The target was acyl carrier protein from Acidobacteriota.

Target sequence (residues cited without a prefix): MDNSPIADKIIEIFAKFKNADASTITRETTFEDLGFDSLDGLNLIFEIEEEFDISVPDDKAQEMRSVGEVIDGVIQLLAEKGHKE

Starting antibody Fv (heavy chain H: and light chain L:, each numbered sequentially): VH: DVQLQESGPSLVKPSQTLSLTCSVTGDSSNLIPWSWIRKFPGNRLEYMGYVGRSGKTNYNPSLKSRISITRDTSKNQYYLDLNSVTTEDTATYYCANLLYGYWGQGTLVTVSA VL: DIVLTQSPATLSVTPGNSVSLSCRASQSIGDNLHWYQQKSHESPRLLIKAATTLESGIPSRFSGSGSGTDFTLSINSVETEDFGMYFCQQLSLYGFTFGGGTKLEIK

This is the structural model for those sequences.
Amino acid sequence: MDNSPIADKIIEIFAKFKNADASTITRETTFEDLGFDSLDGLNLIFEIEEEFDISVPDDKAQEMRSVGEVIDGVIQLLAEKGHKE
Amino acid sequence: DVQLQESGPSLVKPSQTLSLTCSVTGDSSNLIPWSWIRKFPGNRLEYMGYVGRSGKTNYNPSLKSRISITRDTSKNQYYLDLNSVTTEDTATYYCANLLYGYWGQGTLVTVSA
Amino acid sequence: DIVLTQSPATLSVTPGNSVSLSCRASQSIGDNLHWYQQKSHESPRLLIKAATTLESGIPSRFSGSGSGTDFTLSINSVETEDFGMYFCQQLSLYGFTFGGGTKLEIK
């Protein structure tokens, strides 16, 4: 609920990729629901890395199959980055 | 349409730094990362590294001590610096987006005394 | 590092015949593999993206198959303009790698 700015930005990125209305995208929306192929998924993760200045491990990237999983993963990686300062 | 063009010197002396520029024109706002690749005389391709929109880089471990890839957002340009070159760095150098397969025309750089 | 091994290194073929080129990855890469053609004095040209998807504008005599570690580029009824080098490329957040290439020679 109150991770809204991160969640909102991630939803915007998903919506831009498929020229979709951001209001139709929820945490439960999957890559398959959006018609993502493997290149779209990989490009999305490059965009996420750029937006949030994080590095997403390949194995974690392969596990992420939904909008919610991407949001949770980004929040976790940002928290880990903050502790290493 | 996206177009890439490599530029820089065609001849570099051993021990110097090889410096090349990639100029990107057309609609490239959604295209990351930008990579440098080289083709050796014998037709072997070697991925050298990439740079993202924010300046984040990834380098081929075999080059990591000698390579720097940077960018200038305002010029939409991407730069390769390869330090301490030897004749074995003679190659055709390309810039590319390897996710979608967009390549520049390539520029031959010869390293010779 | 993911190593891509291409075979054969050289393939001689009479136009009209069909050929298959192999690319083997040292670990599973799913379908994260591109196939390129490179003719003399040209930049690489994307033929097949994501292992199996024919790039727009590429003749339908080209096709890709495989997933995981074993990938094949097939050319049905080779034409004289098909000679040149063929490379596979893997895609990873940790960087990219290329196979050693297969040289296709028209006999």

All structures were modeled, and every statement about binding is a prediction from the modeled interface rather than a measurement.

## Variant 1

The changes were H:L99A and H:Y100N in CDR-H3, and L:Y94I in CDR-L3. H:L99 had packed against L42 and N43, H:Y100 had hydrogen-bonded to N43, and L:Y94 had rested on P57 and D58. Computed binding went down relative to the starting design, which remained the incumbent. The smaller replacements only grazed the target, and L:S92 lost its hydrogen bond to D58. Reduced packing was the likely cost.

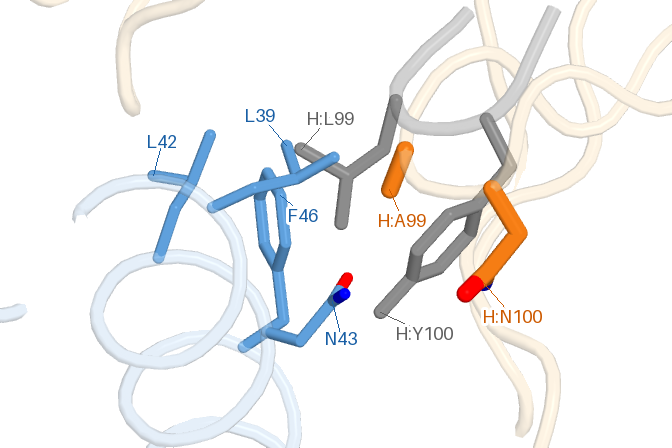
H:L99A and H:Y100N near L39, L42, N43 and F46, with old side chains gray, new ones orange and target residues blue. Here and below, any dashes link polar atoms that lie close in one sampled model; only those that persist from model to model count as bonds in the text.

## Variant 2

H:P33L altered a CDR-H1 residue lying against F46, and L:S92A removed a hydroxyl bonded to D58. Computed binding fell. H:L33 still packed on F46, but alanine could not bond to D58, and H:K56 lost its hydrogen bond to the I54 backbone. These polar losses may have contributed.

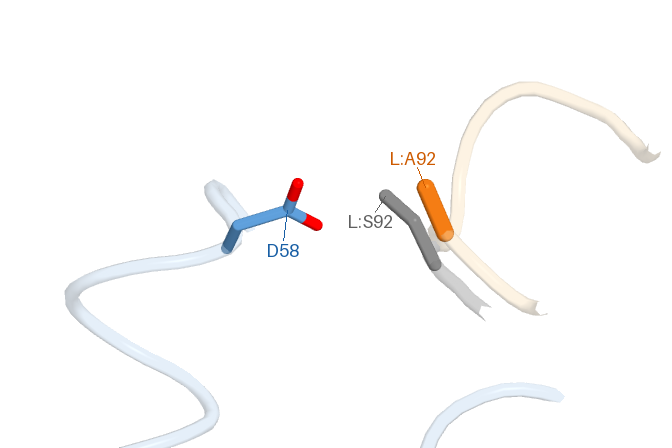
L:S92A beside D58.

## Variant 3

This variant combined H:R53Y, L:D31E and L:L91N. H:R53, in CDR-H2, had formed a salt bridge with E47 and a backbone hydrogen bond to E50. L:D31 had bonded to S38, while L:L91 only brushed L39 and L42. Computed binding dropped sharply, and the complex could not be modeled reliably. Losing the charge pair with E47 was a plausible but unconfirmed cause.

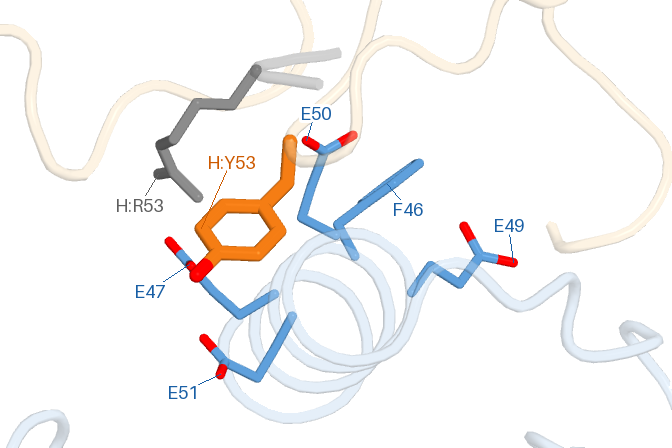
H:R53Y, laid onto the earlier design's pose, near F46, E47, E49, E50 and E51.

## Variant 4

H:R53I, H:L99F and L:D31N replaced, respectively, the salt-bridge partner of E47, the leucine against L42 and N43, and a hydrogen-bond partner of S38. A large fall in computed binding followed, again without a dependable binding geometry. Variants 3 and 4 both altered H:R53 and L:D31, suggesting that at least one of them mattered.

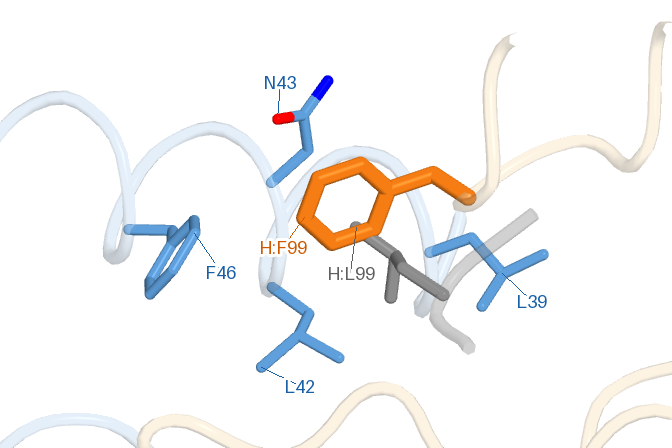
H:L99F near L39, L42, N43 and F46.

## Variant 5

H:P33L, at the F46 contact, and H:Y100N, at the N43 contact, were joined by H:K56R in CDR-H2, where lysine had bonded to the I54 backbone. Computed binding went up, and this variant became the incumbent. H:R56 kept that bond, formed salt bridges with E50 and D53, and hydrogen-bonded to S55. H:L33 stayed on F46, H:N100 scarcely reached N43, and L:S92 released D58. Arginine's broad, positively charged group suits this acidic patch and probably drove the gain, although it was not tested alone.

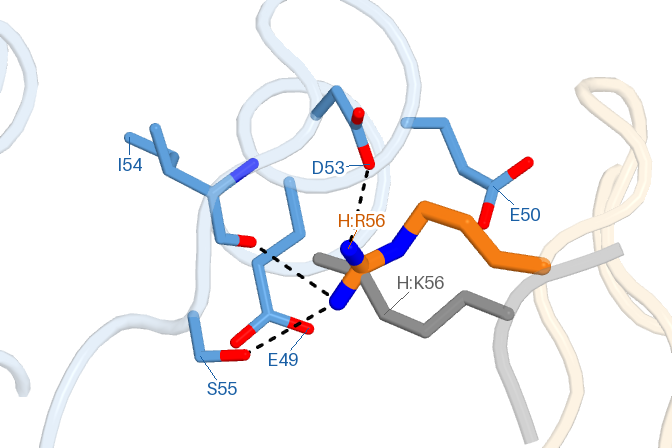
H:K56R near E49, E50, D53, I54 and S55.

## Variant 6

H:I32K and L:L93I changed two hydrophobic contacts. H:I32, in CDR-H1, had packed on F46 and E47, and L:L93, in CDR-L3, on L42, I45, F46 and V56. Computed binding went down steeply. H:K32 retained only E47, L:I93 touched I45 and D58, and H:R56 lost its salt bridge to E50. Both positions had left F46, and new contacts from L:N32 to S38 and L39 apparently could not compensate.

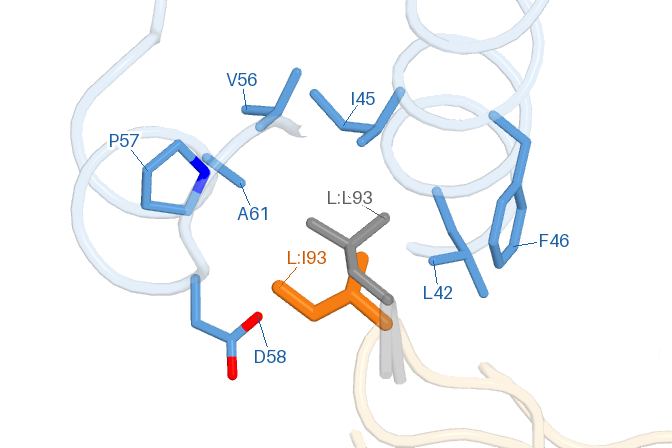
L:L93I near L42, I45, F46, V56, P57, D58 and A61.

## Variant 7

H:N100Y restored tyrosine where asparagine had grazed N43. It came with L:N32Y, at a CDR-L1 residue bonded to S38, and L:Y94N, at one packed on D58. Computed binding rose, making this the incumbent. H:Y100 packed on N43, and L:Y32 spread across S38, L42 and Q62. L:A50 met L39 and L:S92 regained D58, though L:N94 made little contact. The added aromatic surface probably outweighed that loss.

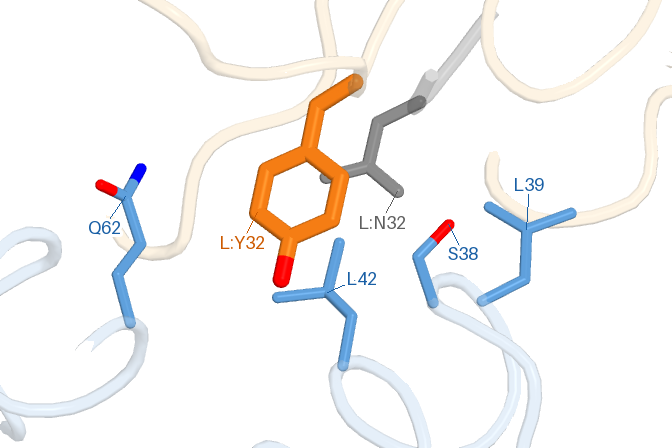
L:N32Y near S38, L39, L42 and Q62.

## Variant 8

H:I32P, H:Y100E and L:Y32A replaced the isoleucine on F46 and E47, the tyrosine on N43, and the tyrosine spanning S38, L42 and Q62. The result was lower computed binding. H:P32 touched E50 instead, H:E100 and L:A32 made only glancing contact, and H:L99 came away from L42 and N43. Thinner coverage of this helix was the likely reason.

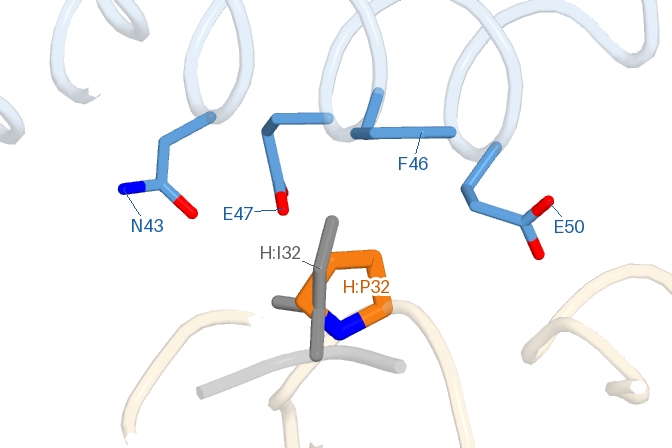
H:I32P near N43, F46, E47 and E50.

## Variant 9

The changes were H:R56E, L:A50S and L:L93A. In the incumbent, H:R56 paired with E49 and D53, L:A50 touched L39, and L:L93 packed on L42, I45, F46, V56 and D58. Computed binding fell by a wide margin. H:E56 placed negative charge near E50 and D53, while L:A93 kept only a backbone hydrogen bond to D58. Repulsion and lost hydrophobic packing probably both counted, despite a new bond from L:S50 to S38.

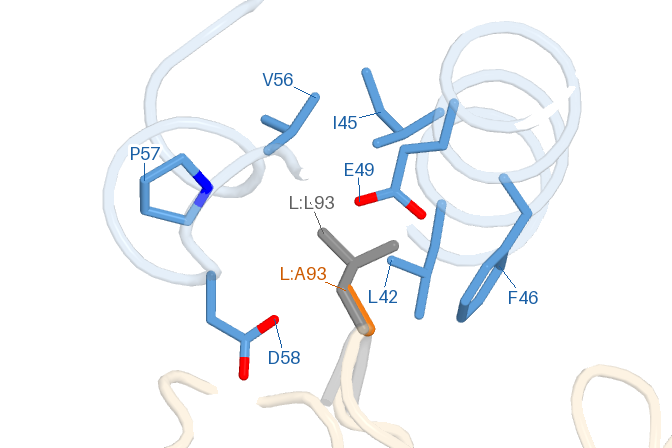
L:L93A near L42, I45, F46, E49, V56, P57 and D58.

## Variant 10

H:L33P returned proline to the F46 contact. H:S54H replaced a CDR-H2 serine that had bonded to E50 through both side chain and backbone. Computed binding went up, and the variant took over as incumbent. H:H54 kept the backbone bond and packing on E50. Elsewhere, H:N30 reached F17, the H:I32 backbone bonded to N43, and H:R53 packed on E47, while H:R56 lost its salt bridge to E49 and CDR-L1 lost contacts with S38. The changed residues gained no contacts themselves, so the benefit may have come from a resettling of the heavy-chain loops.

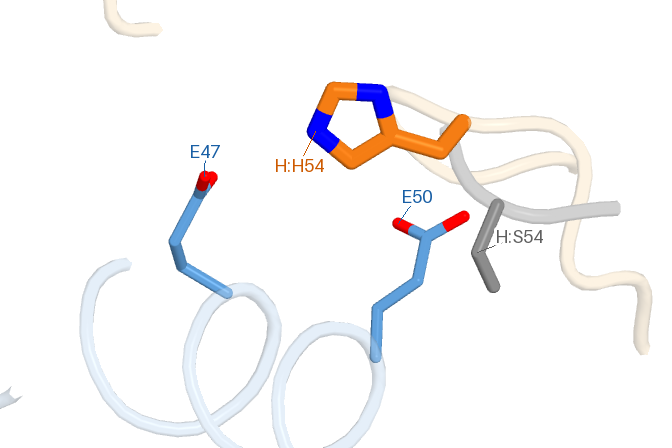
H:S54H near E47 and E50.

## Variant 11

H:G55D and L:G30E put acidic side chains in place of glycines. H:G55 had made a backbone hydrogen bond to E50, and L:G30 had skimmed Q62. Computed binding declined. L:E30 packed on Q62 and formed a salt bridge with R65, but H:D55 held no stable contact, and the heavy-chain contacts gained in variant 10 disappeared. Aspartate may have distorted the loop or been disfavored near E50.

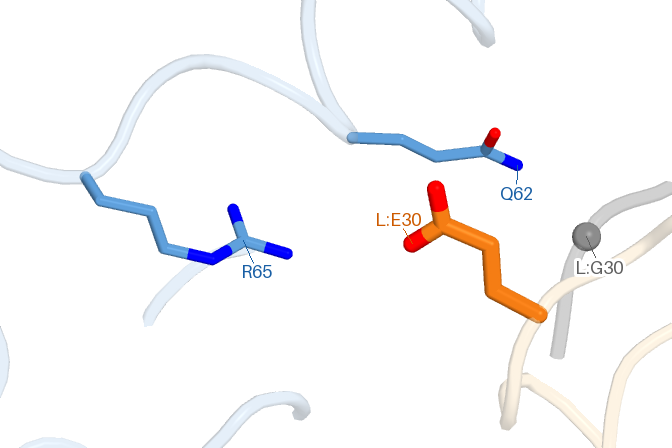
L:G30E near Q62 and R65.

## Variant 12

This variant carried H:G52E, H:Y100T and L:I29Q. H:G52 and L:I29 had lightly touched E50 and Q62, respectively, whereas H:Y100 had packed on L39 and N43 and bonded to D40. Computed binding went down. H:E52 sat close to the like charges of E49 and E50, H:T100 lost steady contact, and L:Q29 remained peripheral. The heavy-chain gains of variant 10 were also lost. Repulsion and the missing ring offered likely explanations.

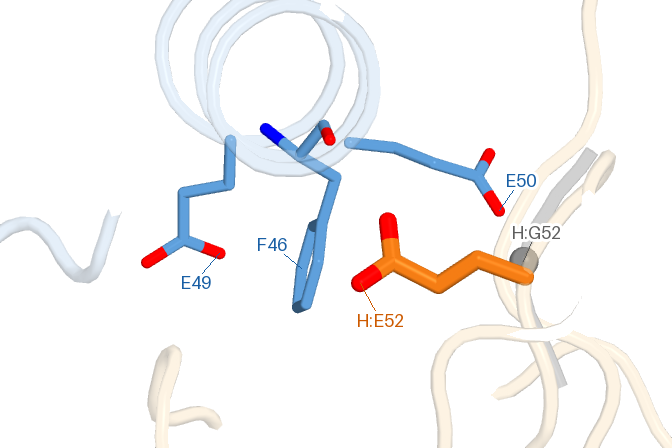
H:G52E near F46, E49 and E50.

## Variant 13

H:H54W enlarged a residue lying on E50. L:L93Y replaced the leucine contacting L42, I45, F46, E49 and V56. The drop in computed binding was large. H:W54 preserved the E50 contacts, but L:Y93 packed only on L42 and D58, and the heavy-chain gains of variant 10 again vanished. Tyrosine seemed a poor fit for the leucine's site, although tryptophan may have shared responsibility.

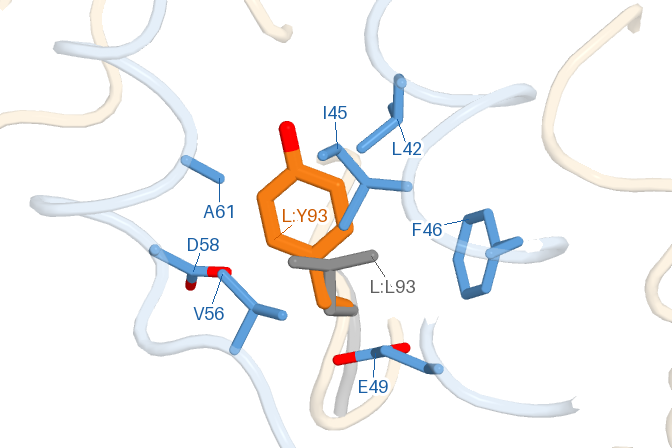
L:L93Y near L42, I45, F46, E49, V56, D58 and A61.

## Variant 14

H:R56L, H:L99M and L:L93I were made together. H:R56 had engaged E49, E50, D53, I54 and S55, H:L99 had covered L39, L42 and N43, and L:L93 had occupied the site between L42 and V56. Computed binding went far down. H:L56 kept only E50, H:M99 traded L39 for F46, and L:I93 no longer reached E49 or V56. Loss of the arginine's polar network and the poorer reach of isoleucine were the probable costs.

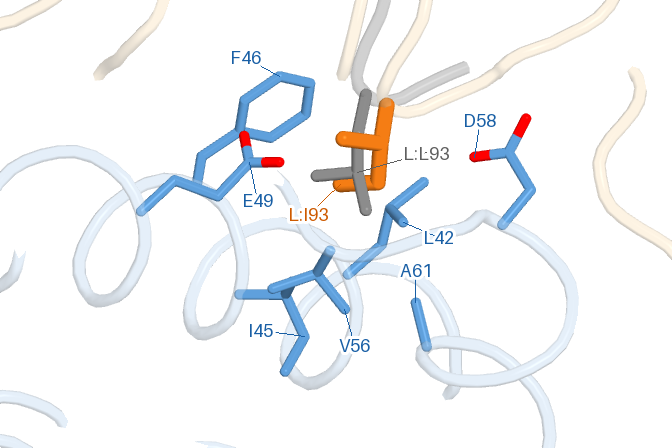
L:L93I near L42, I45, F46, E49, V56, D58 and A61.

## Variant 15

The changes were H:N30D, H:Y50L and H:L99T. H:N30 had contacted F17 and N43, H:Y50 had packed on F46, and H:L99 on L39, L42 and N43. Computed binding decreased. H:D30 had no lasting contact, H:L50 stayed on F46, and H:T99 lost L42. H:I32 also left E47, and H:R53 came near the like charge of K16. A loosened CDR-H1 and reduced packing on L42 may explain the decline.

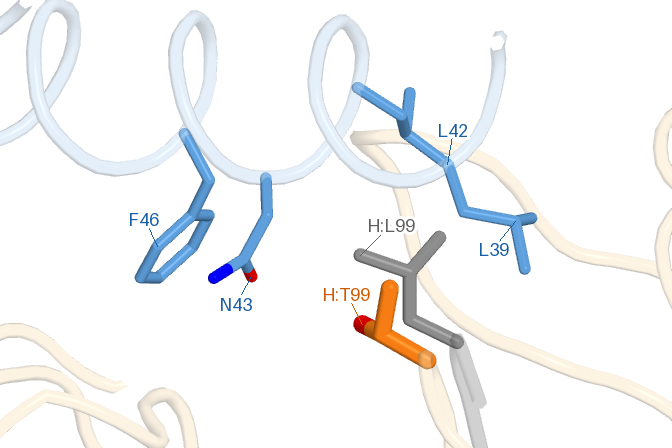
H:L99T near L39, L42, N43 and F46.

## Final design and target preferences

Variant 10 was the best overall, with a confidently modeled interface and computed binding far above that of the start. Its net changes were H:S54H, H:K56R, L:N32Y and L:Y94N.

Final sequence: VH: DVQLQESGPSLVKPSQTLSLTCSVTGDSSNLIPWSWIRKFPGNRLEYMGYVGRHGRTNYNPSLKSRISITRDTSKNQYYLDLNSVTTEDTATYYCANLLYGYWGQGTLVTVSA VL: DIVLTQSPATLSVTPGNSVSLSCRASQSIGDYLHWYQQKSHESPRLLIKAATTLESGIPSRFSGSGSGTDFTLSINSVETEDFGMYFCQQLSLNGFTFGGGTKLEIK

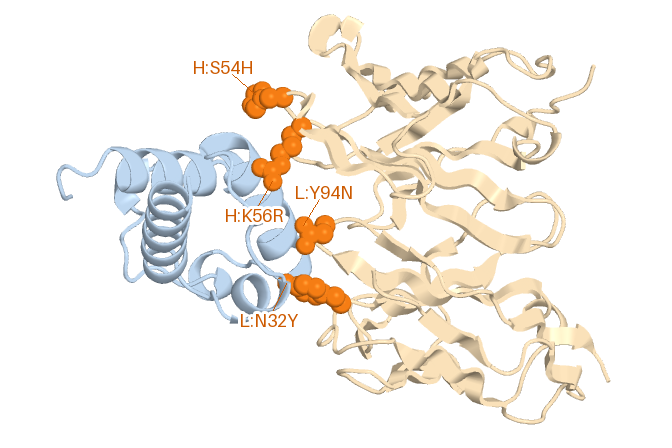
The whole final complex, with the target pale blue, the binder pale orange and side chains that differ from the start as orange spheres.

Because changes were always combined, preferences at single positions remain inferences. The predictions favored hydrophobic coverage of L39, L42, I45, F46 and V56. Leucine was preferred at L:93, where every variant bearing isoleucine, alanine or tyrosine fell sharply, and at H:99, where no replacement appeared in an improved design. H:I32, H:P33 and H:Y50 covered F46. Tyrosines at L:32 and H:100 extended the packing to Q62 and N43, although one improved variant lacked both.

Along the acidic stretch from E47 to D53, the predictions favored arginine at H:53 and H:56, with histidine at H:54 and glycine at H:55 offering backbone hydrogen bonds to E50. They disfavored acidic side chains at H:52, H:55 and H:56, and changes that withdrew hydrophobic packing from L42 and F46.